# Antibody Fv design against cytochrome c oxidase copper chaperone

The target is the cytochrome c oxidase copper chaperone from leotiomyceta.

Target sequence: MSWFFGSSKGAAEQTPAPAAAQSTSTEKPKPCCVCKTEKAARDDCMLFSKSDDPAQECKPLIEQYKACMAGYGFKV

Starting Fv, with the heavy chain (HC) and light chain (LC) each numbered sequentially: VH: QVQLQESGPGLVKPSQTLSLTCSFSGFSLTDIYYGAGWIRQPSGKGLEWLAYISSNDSTNYNPSLKSRLTISKDTSKNQVSLKITSVTAADTAVYFCARIQFGSADYWGQGTLVTVSS VL: DIQMTQSTSSLSASVGDRVTITCRASQRVSIRFAWYQQKPGKAVKLLIYYAALLQSGVPSRFSGSGSGTDYTLTISSLQQEDFATYFCQQNLGNPWTFGQGTKLEIK

This is the structural model for those sequences.
Amino acid sequence: MSWFFGSSKGAAEQTPAPAAAQSTSTEKPKPCCVCKTEKAARDDCMLFSKSDDPAQECKPLIEQYKACMAGYGFKV
Amino acid sequence: QVQLQESGPGLVKPSQTLSLTCSFSGFSLTDIYYGAGWIRQPSGKGLEWLAYISSNDSTNYNPSLKSRLTISKDTSKNQVSLKITSVTAADTAVYFCARIQFGSADYWGQGTLVTVSS
Amino acid sequence: DIQMTQSTSSLSASVGDRVTITCRASQRVSIRFAWYQQKPGKAVKLLIYYAALLQSGVPSRFSGSGSGTDYTLTISSLQQEDFATYFCQQNLGNPWTFGQGTKLEIK
């Protein structure tokens, strides 16, 4: 929740908070800036897996990150 | 439904070996996603990890207890076991088994009380 | 050993309150961090893993945040069933370690 809003202000109270995973506001969040926890979990699992097939072991986290990004309209 | 059930002796005399078994249902220990482990809680005290075994059979033991602990897995019975040798009164606790994924215990048994007393 | 410190052992709150429980690790544990709920007579439940991911079946009023050494569990609107003891855990270092627990009681 803390990655919303926040820091600079400037202007725009018309920038929406992403409450659901869809937003069609005037400014869409960038891929780098959403789903950070899901991405970090996937990356941690993939980097430190001791499995012969890390993608299979980490599949629940990969799918969770994909689903989060899809809610913002990003395909990964 | 995922269910875990501990089985243990209830009472053990000092210097003996404590043996615990955890039976799992609702998933298979052959599943690559899951490990299993043991946690204990002495009366009125905090939780302490004892040991865990990963899906690829790699074992990890609490270093302070490592010489006394053995964790094993029997996938044909869908069970994980823990032995603690040379028990003392300090080993009196409720013992929990747990399923492990991503370094976290996502399901726990109800726990079984083991008392070490002469 | 990485020590996990929950500085508050007991916390009083009322139904509907926003509650925050804190945990500090003695060294950085990144996102290798979890929260659990323990109630008498019931199995311990995982609430949060990877510091902020909500476990399946856990109500959305629970959330986790933090990184490095300082972590929080937040309950946005406390319910009657949320009175319990809450434990943090790190899974970076061996042994994995728990905090001492924070008991959430009715005010």

All structures and binding effects described here are computed predictions rather than laboratory measurements.

1. Mutant LC R32H is predicted to behave as a severely compromised binder. LC Arg32, in CDR-L1, forms a salt bridge with target Asp44 and rests against target Phe48. With histidine, the Fv cannot be placed reliably on the target, probably because this shorter, mostly neutral side chain cannot maintain the charge pair. The starting Fv remains the working design.

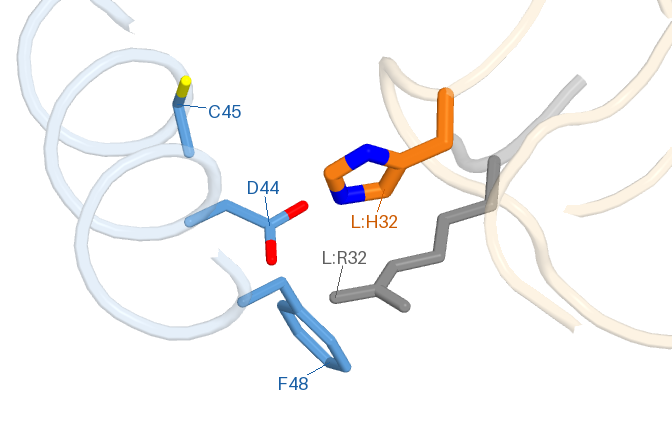
LC R32H near target Asp44, Cys45 and Phe48, with the old side chain gray, the new one orange and target residues blue. Throughout, dashed lines are the polar contacts of just the one model drawn; a bond that most other predictions lack is treated as absent in the text.

2. What HC G35D produces is essentially unaltered predicted binding. Neither glycine nor aspartate at this CDR-H1 position makes a lasting contact with the target, although the pose shifts. The change is not kept.

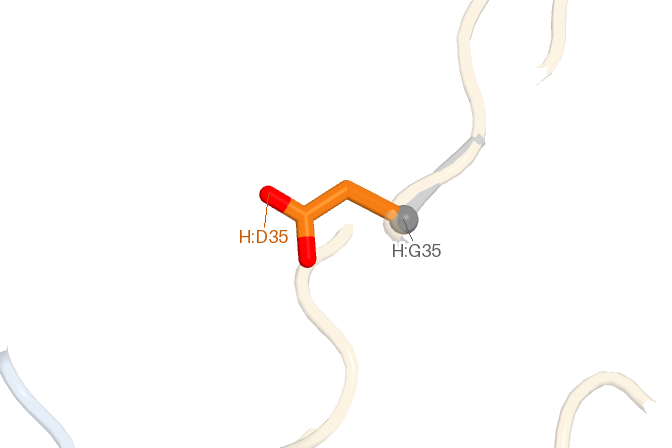
HC G35D, with the old binder laid onto the new pose and no target residue close enough to draw.

3. Consider LC I31T/L53R, which greatly worsens modelled binding. LC Ile31 lies against target Ala40 and Ala41, while LC Leu53, in CDR-L2, covers target Thr37, Glu38 and Gln64. The mutant has no dependable pose and is dropped. Polar replacements may suit this helical surface poorly, but their effects cannot be separated.

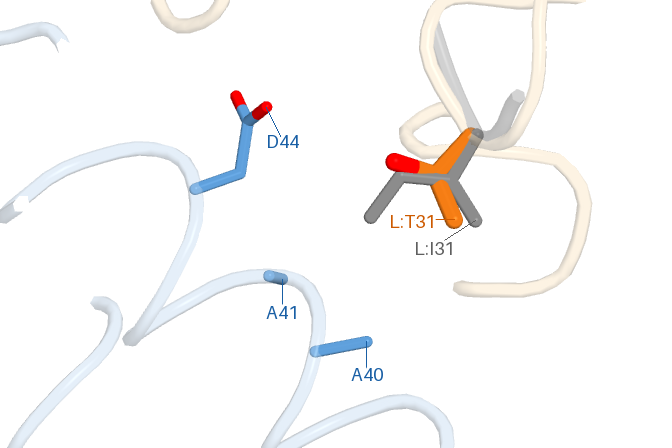
LC I31T laid onto the earlier pose, beside target Ala40, Ala41 and Asp44.

4. The mutant combining HC Q101S/F102V with LC Y50W is predicted to be a far poorer binder. In CDR-H3, HC Gln101 grazes target Pro60, and HC Phe102 sits on target Cys45, Pro60 and Leu61. LC Tyr50 contacts target Ala41 and Leu61 and hydrogen-bonds to target Asp44. Valine offers less nonpolar surface and tryptophan lacks the hydroxyl, either of which could explain why no convincing complex emerges.

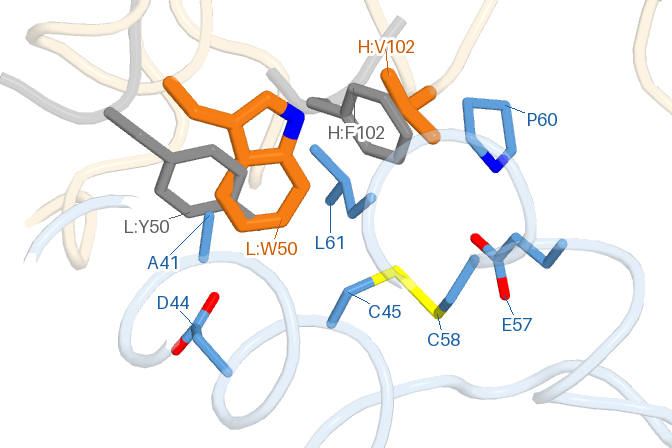
LC Y50W and HC F102V, with target residues including Asp44, Cys45, Pro60 and Leu61.

5. What LC L53T produces is much weaker predicted binding, with no well-defined pose. Threonine is shorter and more polar than leucine, so it probably cannot cover target Thr37, Glu38 and Gln64 in the same way. The working design keeps LC Leu53.

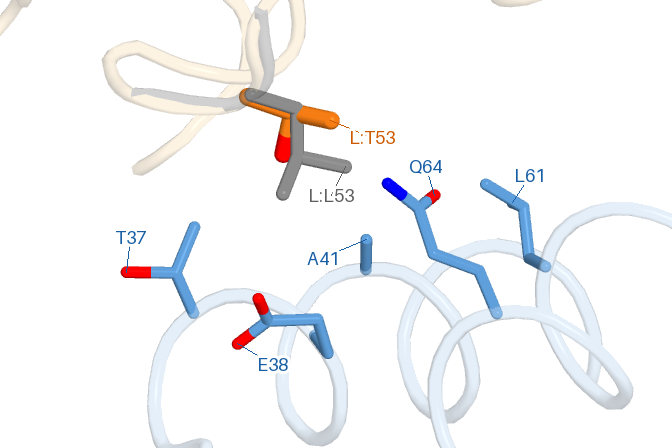
LC L53T laid onto the earlier pose, near target Thr37, Glu38 and Gln64.

6. Consider HC I32S/S55Q with LC S30D, which improves predicted binding. The pose shifts, HC Ser32 gives up the contact that isoleucine makes with target Gln56, and HC Gln55, in CDR-H2, gains a hydrogen bond to target Glu57. LC position 30 has no stable contact before or after. Glutamine's longer reach is a plausible contributor, though no change is tested alone. All three enter the working design.

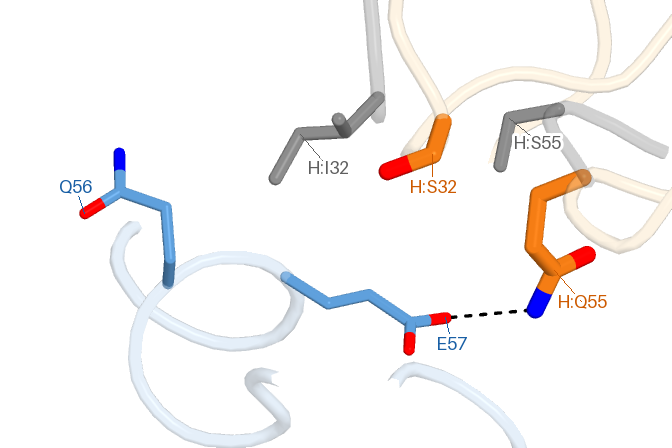
HC I32S/S55Q beside target Gln56 and Glu57.

7. Mutant LC A51E behaves as an improved binder in the predictions and becomes the working design. Neither alanine nor glutamate at this CDR-L2 position steadily touches the target. Elsewhere, LC Ile31 loses a contact with target Asp44 that is present in mutant 6. The contacts do not explain the gain.

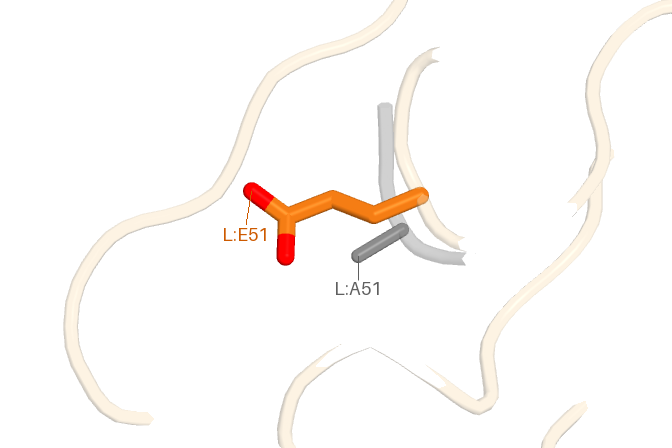
LC A51E, with no target residue near enough to show.

8. What HC Q101A produces is far weaker computed binding, and the placement of the Fv becomes uncertain. HC Gln101 only brushes target Glu57 and Pro60, which hardly accounts for so large a loss. It may instead support the shape of CDR-H3 and so position HC Phe102. Glutamine stays.

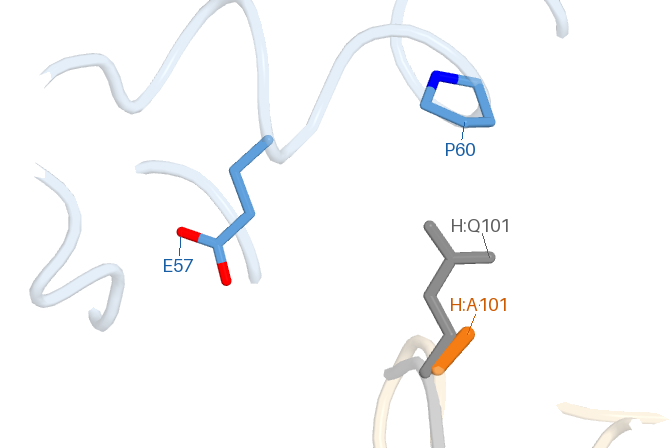
HC Q101A laid onto the earlier pose, with target Glu57 and Pro60.

9. Consider HC F102L, which sharply worsens predicted binding. Leucine still meets target Pro60 and Leu61 but loses the phenylalanine's contact with target Cys45. LC Ala52 also leaves target Thr37, while LC Ile31 regains target Asp44. The broad aromatic ring apparently fills this nonpolar patch better than a smaller aliphatic group, and it is retained.

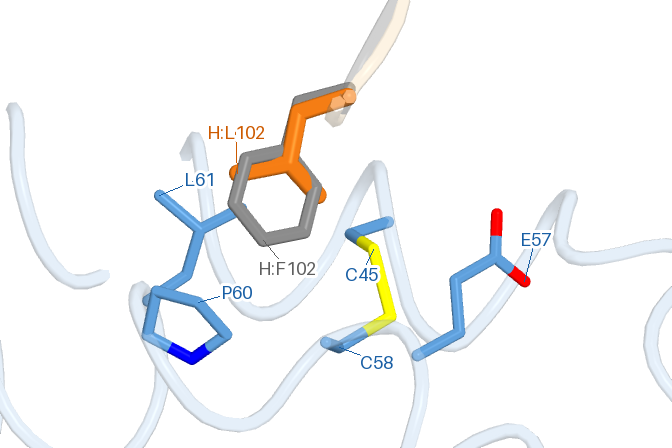
HC F102L near target Cys45, Pro60 and Leu61, with the old binder laid onto the new pose.

10. Mutant HC Y33R/F102Y with LC Y49W is modelled as a badly compromised binder and has no reliable pose. In the working design, HC Tyr33 of CDR-H1 leans on target Gln56 and Glu57, while framework residue LC Tyr49 touches target Leu61 and hydrogen-bonds to target Gln64. Replacing either tyrosine could be costly, as could adding a hydroxyl where HC Phe102 meets nonpolar surface. None of the changes is kept.

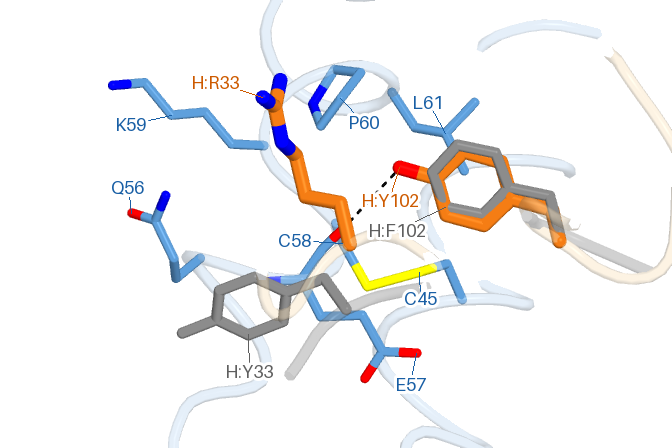
HC Y33R/F102Y, with target residues including Cys45, Gln56, Glu57, Pro60 and Leu61.

11. What HC N56Q/Q101R with LC R32Y produces is much weaker predicted binding, without a credible docked arrangement. HC Asn56 makes only glancing contact with target Lys50, as HC Gln101 does with target Glu57 and Pro60. Tyrosine cannot reproduce the salt bridge from LC Arg32 to target Asp44. That is a likely cause, but mutant 8 shows that HC position 101 is sensitive too.

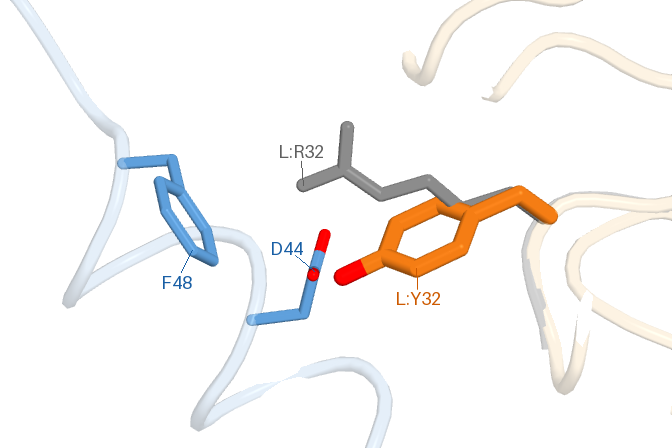
LC R32Y laid onto the earlier pose, beside target Asp44 and Phe48.

12. Consider HC F102L with LC Y50F, which greatly reduces expected binding and leaves the pose unresolved. Phenylalanine keeps the ring of LC Tyr50 but lacks the hydroxyl for bonding to target Asp44. Because HC F102L is already very damaging alone, this mutant does not establish what the hydroxyl is worth. The working design is unchanged.

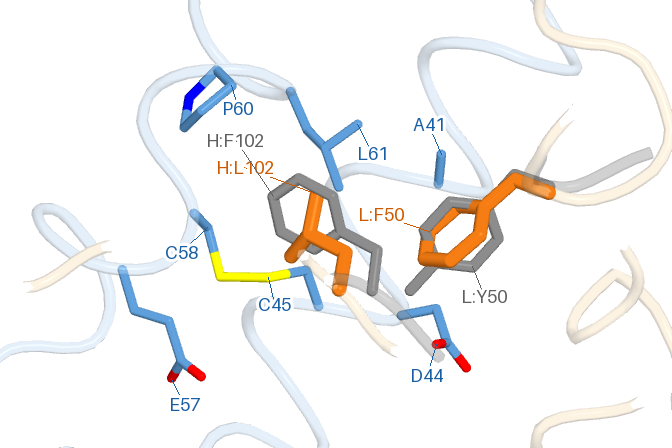
LC Y50F and HC F102L near target Ala41, Asp44, Cys45, Pro60 and Leu61.

13. Mutant LC I31G is predicted to be a far weaker binder, with no trustworthy placement on the target. Glycine removes the side chain that covers target Ala40 and Ala41, and it may also loosen CDR-L1. These small alanines seem to need a sizeable nonpolar partner to reach them.

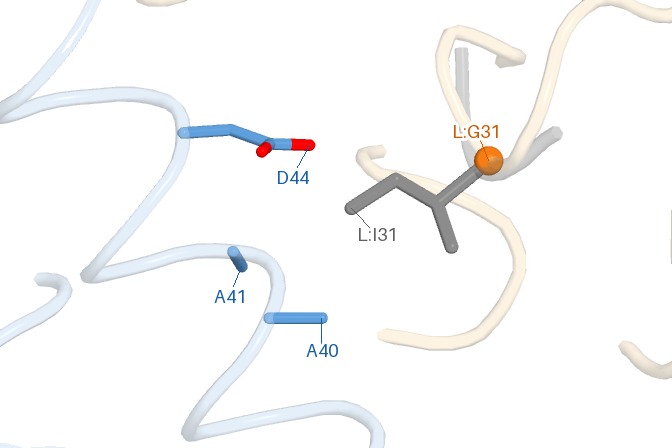
LC I31G beside target Ala40, Ala41 and Asp44.

14. What HC Y33G with LC A52L/L53M produces is a large drop in computed binding, with no settled pose. Glycine removes the HC ring lying on target Gln56 and Glu57. In LC, leucine adds bulk where Ala52 meets target Thr37, and flexible methionine replaces branched Leu53 against target Thr37, Glu38 and Gln64. Lost packing and crowding are both possible, and the changes are discarded.

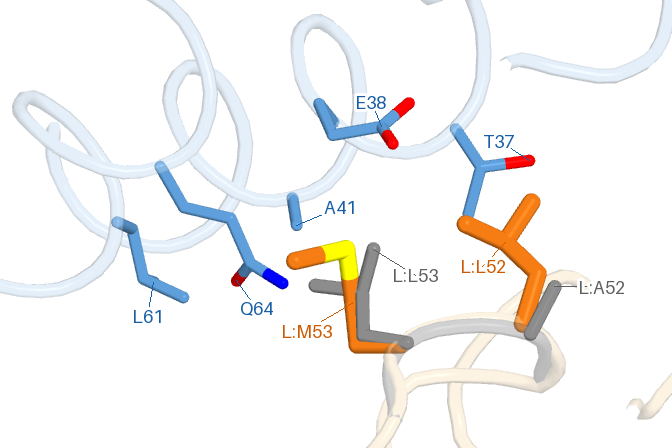
LC A52L/L53M laid onto the earlier pose, near target Thr37, Glu38 and Gln64.

15. Consider HC G35D/A36P, which improves modelled binding and is carried forward. Neither position holds a target contact before or after, but the pose shifts. HC Tyr33 and Gln55 now touch target Ser51, and HC Asn56 forms a backbone-to-backbone hydrogen bond with target Lys50. The hydrogen bonds from HC Gln55 to target Glu57 and from LC Tyr49 to target Gln64 are lost. The pair may reshape CDR-H1 so that HC engages this target loop. HC G35D alone is about neutral in the starting Fv, but proline is never tested alone, so the credit stays with the pair.

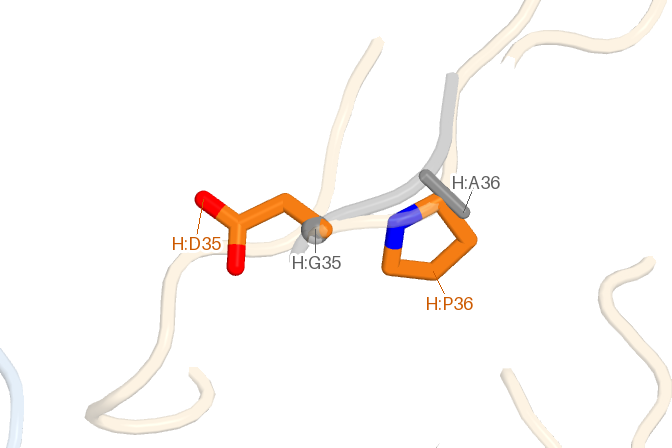
HC G35D/A36P, with the old binder laid onto the new pose and no target residue within drawing range.

16. Mutant HC Y33R/N60W with LC R28W behaves as a much poorer binder in the predictions and adopts a different pose. HC Arg33 loses the tyrosine's contacts with target Ser51, Gln56 and Glu57, and HC Trp60 loses the asparagine's faint contact with target Lys50. LC Trp28 lies on target Pro31, Met69 and Val76, whereas the arginine has no steady partner. The exposed tryptophan may favor another surface without making up for what is lost.

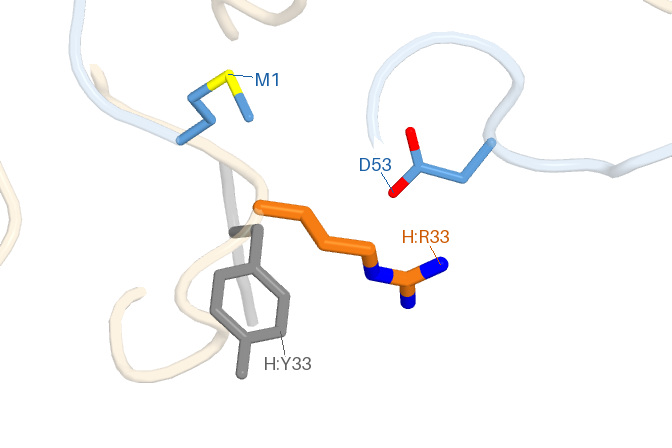
HC Y33R with target Met1 and Asp53, the old binder laid onto the new pose.

17. What HC Y33I/Q55Y produces is weaker predicted binding. HC Ile33 keeps target Glu57 but loses target Ser51 and Gln56, and HC Tyr55 lacks the glutamine's contact with target Ser51. The pose shifts, and HC Asn56 loses both its packing and its backbone hydrogen bond with target Lys50. Release of this loop probably explains the decline, though neither change is isolated. Both are dropped.

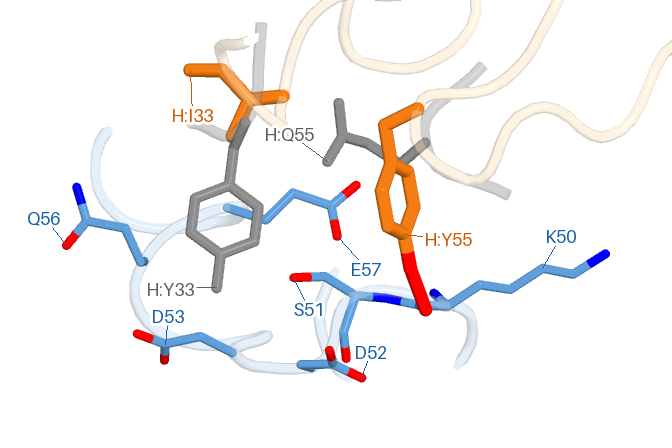
HC Y33I/Q55Y, with target residues including Lys50, Ser51, Gln56 and Glu57.

18. Consider LC I31V, which worsens expected binding. In a shifted pose, valine still contacts target Ala40 but no longer reaches target Ala41. The loss is milder than with glycine, suggesting that nonpolar reach matters here down to a single carbon. The working design keeps isoleucine.

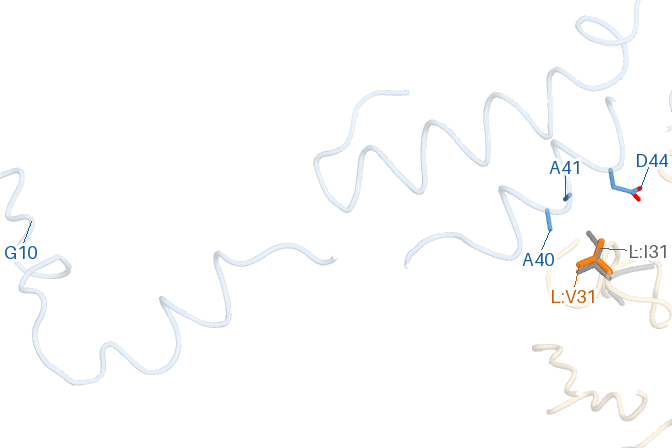
LC I31V with target Gly10, Ala40, Ala41 and Asp44.

The best design overall is mutant 15, which carries HC I32S/G35D/A36P/S55Q and LC S30D/A51E. It is predicted to bind far better than the starting Fv, and its interface is modelled with confidence.

Final sequence: VH: QVQLQESGPGLVKPSQTLSLTCSFSGFSLTDSYYDPGWIRQPSGKGLEWLAYISQNDSTNYNPSLKSRLTISKDTSKNQVSLKITSVTAADTAVYFCARIQFGSADYWGQGTLVTVSS VL: DIQMTQSTSSLSASVGDRVTITCRASQRVDIRFAWYQQKPGKAVKLLIYYEALLQSGVPSRFSGSGSGTDYTLTISSLQQEDFATYFCQQNLGNPWTFGQGTKLEIK

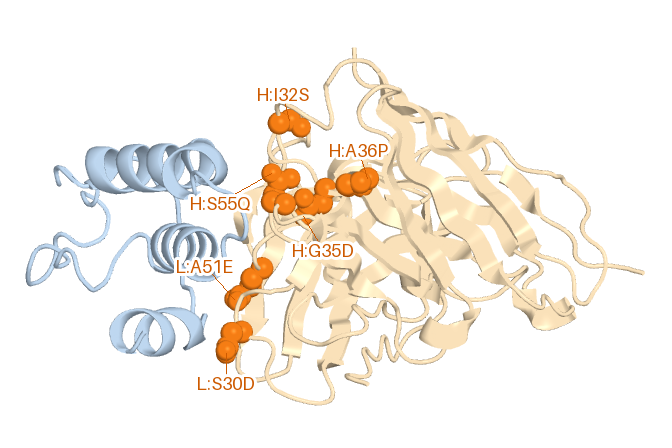
The whole final complex, with the target pale blue, the binder pale orange and side chains that differ from the start as orange spheres.

On the target's helices, the predictions favor closely fitted nonpolar side chains: HC Phe102 on target Cys45, Pro60 and Leu61, LC Ile31 on target Ala40 and Ala41, and LC Leu53 across target Thr37, Glu38 and Gln64. They also favor a long, positive side chain, LC Arg32, opposite target Asp44. LC Tyr50 adds an aromatic ring and a hydrogen bond to that same aspartate, although its contribution is not isolated.

At the target loop around Lys50 and Ser51, the favored arrangement uses aromatic HC Tyr33, polar HC Gln55 and the backbone of HC Asn56. Every predicted gain preserves the main side chains on the helices and includes changes at positions with no steady target contact, which makes such positions worth exploring. The predictions argue against shrinking LC Ile31, LC Leu53 or HC Phe102, removing the charge of LC Arg32, or treating HC Gln101 as dispensable because its contacts are light.